Substitutions in a minibinder against a bacterial MpsC domain protein

The starting design is a 64-residue minibinder that rests two helices against a largely helical surface of its target, a bacterial Na+-translocating membrane potential-generating system MpsC domain-containing protein. All structures and binding effects described here are computed, and none has been measured.

Target sequence: MAASDITRGQLERNLSQKLQAFYFEKIGRRPEKITCQFFDEKLAMVLERIITPSERLLLESQRPEFAYQLRNQLDIEMKPLLQAILEEILGTGVDTILINSDLRKDVSGIIAVLSNIPSIRDPESIPKVKREKVIASNNE

Starting binder sequence: SPYLDILKMVLGVIQQILGENKAELAEALANGTGAEIAHAKDKVAKLEYQVKDQKKNVVKLLNQ

The two are predicted to dock like this:
Amino acid sequence: MAASDITRGQLERNLSQKLQAFYFEKIGRRPEKITCQFFDEKLAMVLERIITPSERLLLESQRPEFAYQLRNQLDIEMKPLLQAILEEILGTGVDTILINSDLRKDVSGIIAVLSNIPSIRDPESIPKVKREKVIASNNE
Amino acid sequence: SPYLDILKMVLGVIQQILGENKAELAEALANGTGAEIAHAKDKVAKLEYQVKDQKKNVVKLLNQ
């Protein structure tokens, strides 16, 4: 089997779907939308419509500090679980996960730093004849 | 578990909010209009449901 049978976009979409199921399994709720994008050895994820009923009640009742405490601890608990599923799906180690959530904007941002660039087909990496010619000109 | 501790704290805060809204209902029953009473009753009913739901979440985690 070729190492790059799928495109980056296909991997990103597959990951988004698996992460939706993962959030439903682990916390009983899923974000409305998860967007994933790879760049080099990094993965950026944006989760939209993340708020839970308890957090919404706390915000609406002018008790935001408790909503933030709940979300902060949830994010802490999710880090090792996210690391495990990302390593399983991507076939590479995850060195770092950074999570930050904004309950008022109803968004979470996640950055994962991977040990290796995932194997994918990258159309922009296909060499072209004119590229080699330009390199030779610059040596003059 | 720190997550269980936070869930229990949130349950306590939601129960406190329910208590405050029950006091508002008692005031509305004593001195309020029919509309104020109906509004206060609806708020209390919604909060009672949220307390029940949060208790289920705490019990679910305790049983894991």

Helix 1 supplies most of the interface. Binder residues I6, M9, V10, V13 and I14 cover a mostly nonpolar patch around target L57, L58, F66 and L70. At one end, binder Y3 lies against target Q73, L74 and E77. At the other, binder I17 meets target S61 and R63, and binder E20 forms a salt bridge with that arginine. From helix 2, L47 and Q50 both touch target L57. Each round modifies the best design so far, called the template, and every substitution is in the binder.

Round 1. L47W increases predicted affinity. The leucine in helix 2 touches only target L57, whereas the larger indole also reaches S61, which may account for the gain. The binder shifts as well: Y3 leaves target L74 and forms a backbone hydrogen bond with target K26, while binder D5 approaches the like-charged target E77. This variant becomes the template.

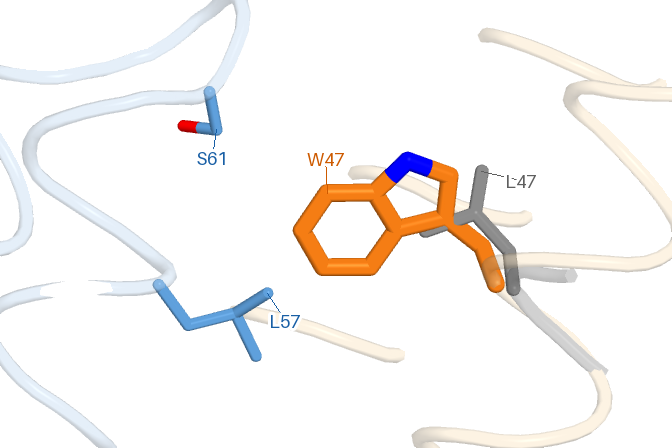
L47W near target L57 and S61, with the earlier binder superposed on the new pose and the old side chain in gray, the new one in orange and target residues in blue. Only one of the repeated predictions is pictured each time, with dashes for its possible hydrogen bonds; a bond that most other predictions lack is treated as absent in the text.

Round 2. I6T is strongly disfavored by the calculation. In the template, I6 sits against target I27 and L74, and with threonine the binder cannot be placed reliably. A smaller, more polar side chain probably suits that nonpolar pair poorly. The template is kept.

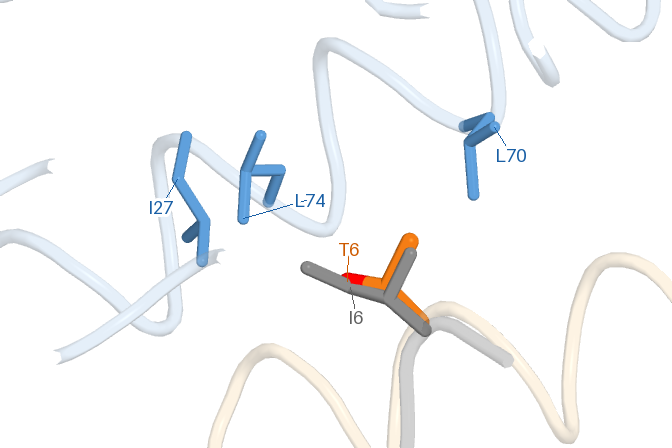
I6T, shown with target I27, L70 and L74.

Round 3. I17V has a large negative predicted effect. The isoleucine contacts target Q62, R63 and F66, and the valine variant has no well-defined binding mode. Valine is only one carbon smaller, which suggests that this pose depends on the reach of residue 17.

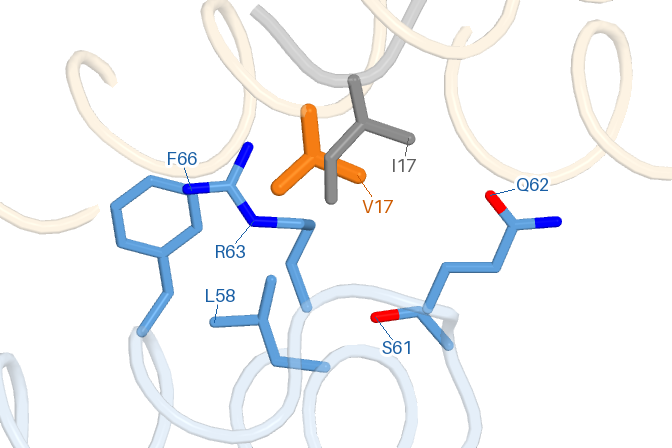
I17V among target L58, S61, Q62, R63 and F66.

Round 4. With D5L/M9I/W47F, predicted affinity is much lower. The set removes the acid near target E77, but it also alters M9, which lies on target L70 and Q73, and shrinks the ring that spans target L57 and S61. No dependable pose results, and the loss cannot be assigned to one substitution.

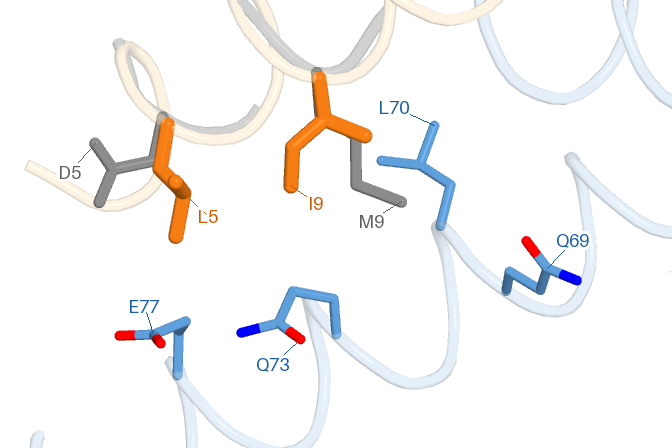
M9I and D5L beside target Q69, L70, Q73 and E77.

Round 5. Q50L sharply decreases predicted affinity. Q50 rests on target L57, so leucine might seem a natural partner, yet the placement of the binder becomes uncertain. The contacts do not explain this result.

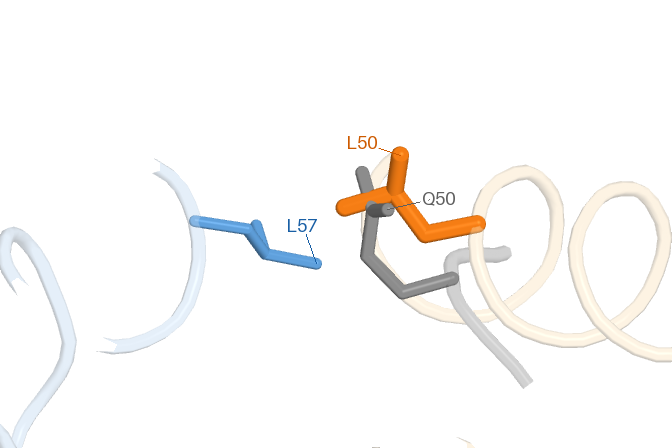
Q50L next to target L57.

Round 6. The calculation strongly disfavors Q16D/E20Q/Q50L. In the template, Q16 touches target F66, and E20 makes a hydrogen bond to target Q62 and a salt bridge to R63. Neutralizing E20 would remove that charge pairing, but Q50L alone is already enough to leave the pose unresolved, so the cost of the other two substitutions is unknown.

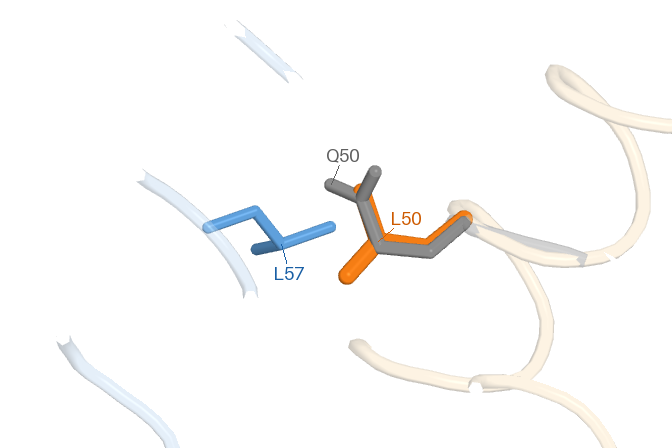
Q50L and target L57, with the variant superposed on the template pose.

Round 7. Y3N/W47L/Q50F gives much lower predicted affinity. It removes the tyrosine ring from target I27 and G28, reverses the substitution of round 1, and introduces a bulky ring where Q50 meets target L57. Any of these could contribute, and there is no reliable complex from which to read new contacts.

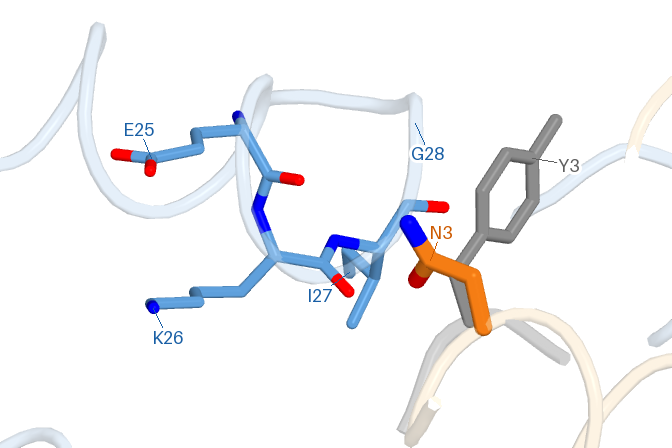
Y3N near target E25, K26, I27 and G28, with the variant overlaid on the template pose.

Round 8. For V13L/K46R/Q50S, the predicted effect is strongly negative. V13 sits against target L58 and F66, where a longer side chain might be crowded. K46 only grazes target L57, and serine has less surface to offer that leucine than Q50 does. The variant has no settled orientation, so these explanations remain tentative.

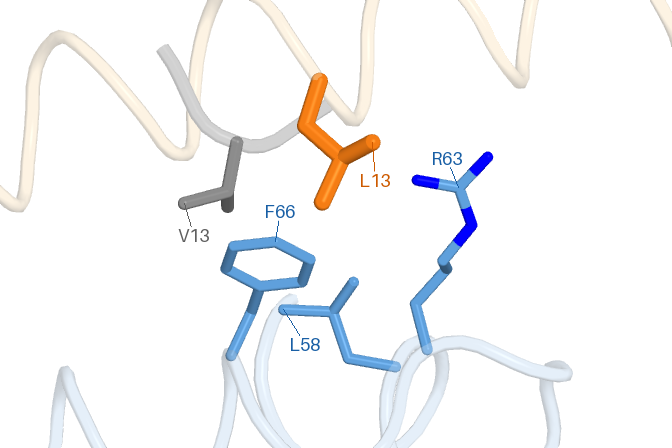
V13L with target L58, R63 and F66.

Round 9. Y3E/E20A/Q50Y lowers predicted affinity by a wide margin. The aromatic ring at target I27 and G28 gives way to an acid, the salt-bridge partner of target R63 is removed, and residue 50 grows beside target L57. The binder cannot be positioned with confidence, and the three effects are not separable.

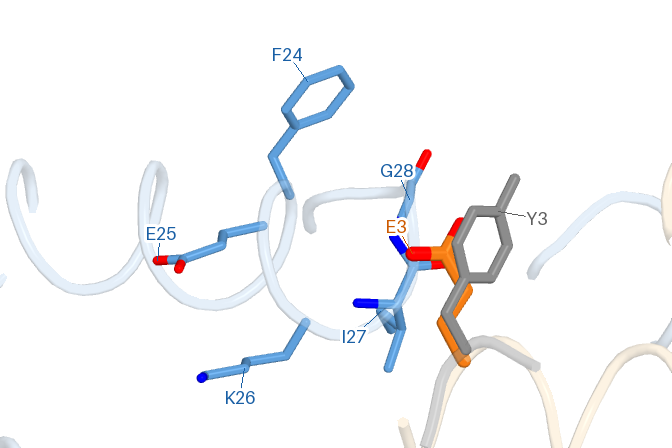
Y3E beside target F24 through G28, with the variant aligned to the template pose.

Round 10. I17Q is heavily disfavored by the calculation. A flexible amide replaces the branched hydrocarbon that lies against target Q62, R63 and F66, and no clear pose emerges. Together with round 3, this suggests that both size and nonpolar character matter here in the current pose. The template still carries only L47W.

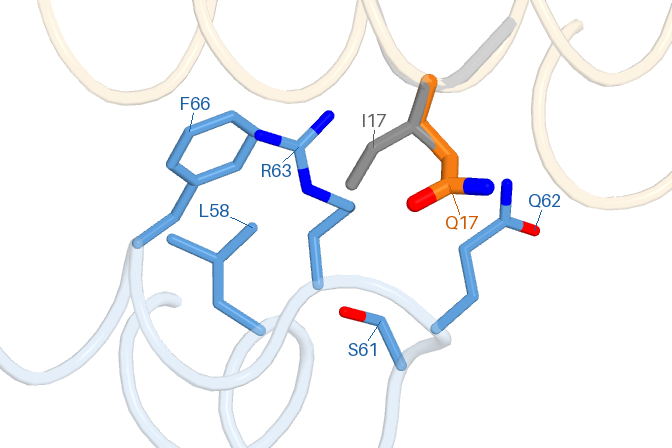
I17Q among target L58, S61, Q62, R63 and F66, with the variant superposed on the template pose.

Round 11. I6T/W47A/L61E gives much higher predicted affinity. The binder shifts again, and Y3 leaves target K26, I27 and G28 to return to Q73, L74 and E77. T6 now lies against target Q69, L70 and Q73, a more polar setting than the one I6 occupies in the previous template. A47 only brushes target L57, and E61, replacing a leucine with no consistent contact, comes near the like-charged target E77.

Because I6T alone is strongly disfavored, its effect evidently depends on the accompanying substitutions. One possibility is that removing the indole lets the helices settle into a pose that accommodates threonine, although no variant isolates the cause. All three substitutions pass into the template.

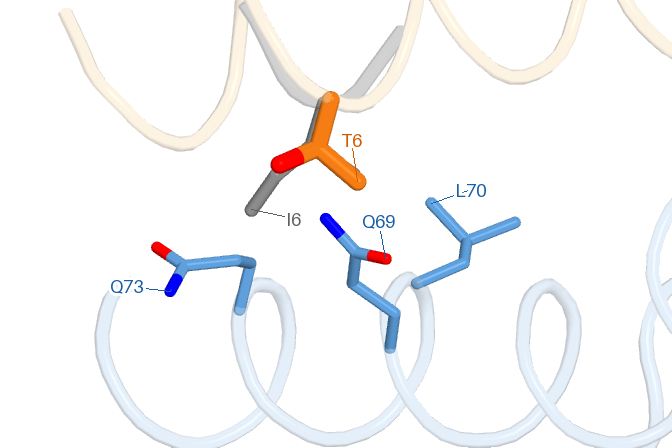
I6T with target Q69, L70 and Q73, the earlier binder being superposed on the new pose.

Round 12. P2N leaves predicted affinity essentially unchanged. Proline and asparagine both make only glancing contact with target Q73, so this position at the start of helix 1 probably contributes little. The template retains P2.

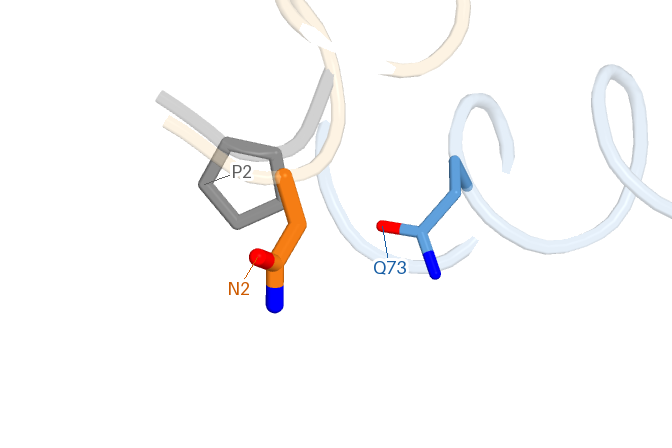
P2N near target Q73.

Round 13. V10W causes a large decrease in predicted affinity. V10 fits against target L58 and L70 in the middle of the nonpolar patch, and the tryptophan variant yields no trustworthy complex. The indole is probably too large to let helix 1 lie close to the target.

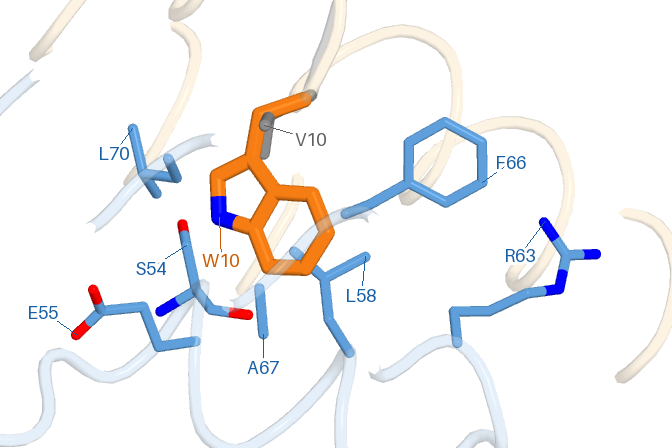
V10W amid target residues including S54, L58, F66 and L70, with the variant overlaid on the template pose.

Round 14. Q50A has a positive predicted effect. Alanine gives up the glutamine's hydrogen bond to target S54 but stays in contact with P53 and L57. Elsewhere, binder Y3 gains target K26, L7 gains L70 and I14 gains L58, while binder V13 loses target R63 and I14 loses S54. The small side chain may permit a closer nonpolar fit that outweighs the lost hydrogen bond. Q50A joins the template.

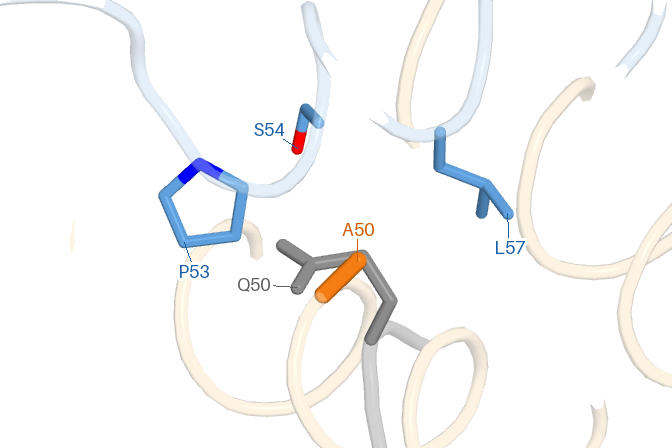
Q50A beside target P53, S54 and L57.

Round 15. With V13M/I14L/N57Y, predicted affinity decreases. Each new side chain reaches further: M13 adds target R63, L14 adds target S54, and Y57 extends from target I27 to K26 and G28, hydrogen bonding to the G28 backbone. However, binder L7 loses target L70 and binder A47 loses target L57. The new side chains may gain local contacts at the expense of the overall fit, and they are not carried forward.

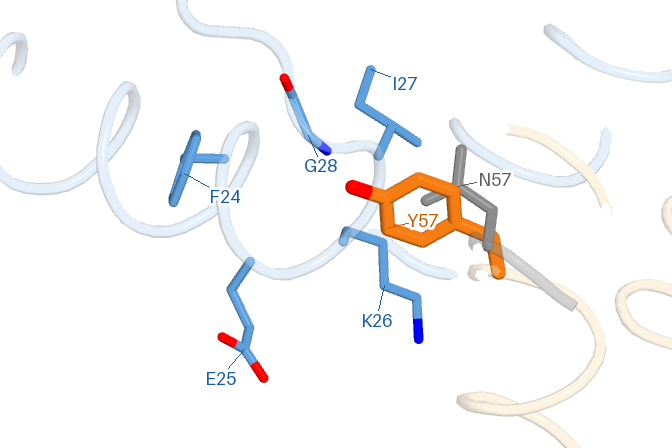
N57Y alongside target F24, E25, K26, I27 and G28.

Round 16. The predicted effect of I17V/E48K/N57H is about neutral. V17 keeps the contacts with target L57, S61 and R63, binder H57 stays on target I27, and residue 48 has no persistent contact in either form. Binder Y3 and E61 lose their interactions with target K26, and L7 loses target L70, at little apparent net cost. The contrast with round 3 suggests that the present pose, or the accompanying substitutions, make valine acceptable. The template is unchanged.

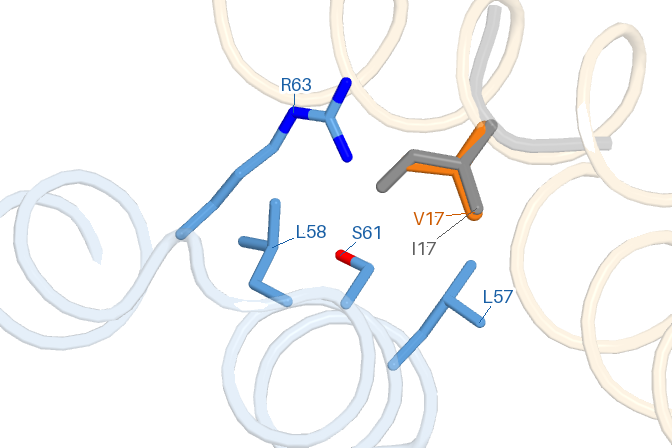
I17V with target L57, L58, S61 and R63.

The best design overall is that of round 14. It differs from the start by I6T/L47A/Q50A/L61E, its predicted affinity is much higher, and its interface is modelled with confidence.

Final binder sequence: SPYLDTLKMVLGVIQQILGENKAELAEALANGTGAEIAHAKDKVAKAEYAVKDQKKNVVKELNQ

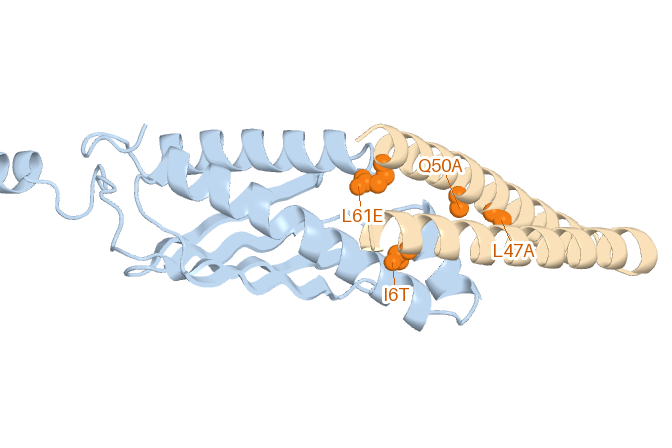
The whole final complex, with the target in pale blue, the binder in pale orange and side chains that differ from the start as orange spheres.

Against this target, the predictions favor a helix that lays moderately sized nonpolar side chains (L7, M9, V10, V13, I14 and I17) across target L57, L58, F66 and L70. The preferred design flanks this strip with an aromatic Y3 near target L74 and an acidic E20 paired with target R63, although neither is varied on its own. Threonine suits position 6 in the pose where it faces target Q69 and Q73.

On helix 2, the predictions favor small residues opposite target L57: alanine at position 50 and, in combination with T6 and E61, at position 47. Binder Y49 covers target P53, and binder N57 touches target I27. Polar partners complete the edge, with salt bridges from binder D53 and E61 to target R29 and K26, and hydrogen bonds from binder Q54 and K60 to target S54 and the E25 backbone, respectively.

The calculation disfavors tryptophan at position 10 and, in the W47 template, glutamine at 17 and leucine at 50. Enlarging side chains simply to add contacts does not reliably raise predicted affinity, and a substitution disfavored in one pose can be acceptable in another.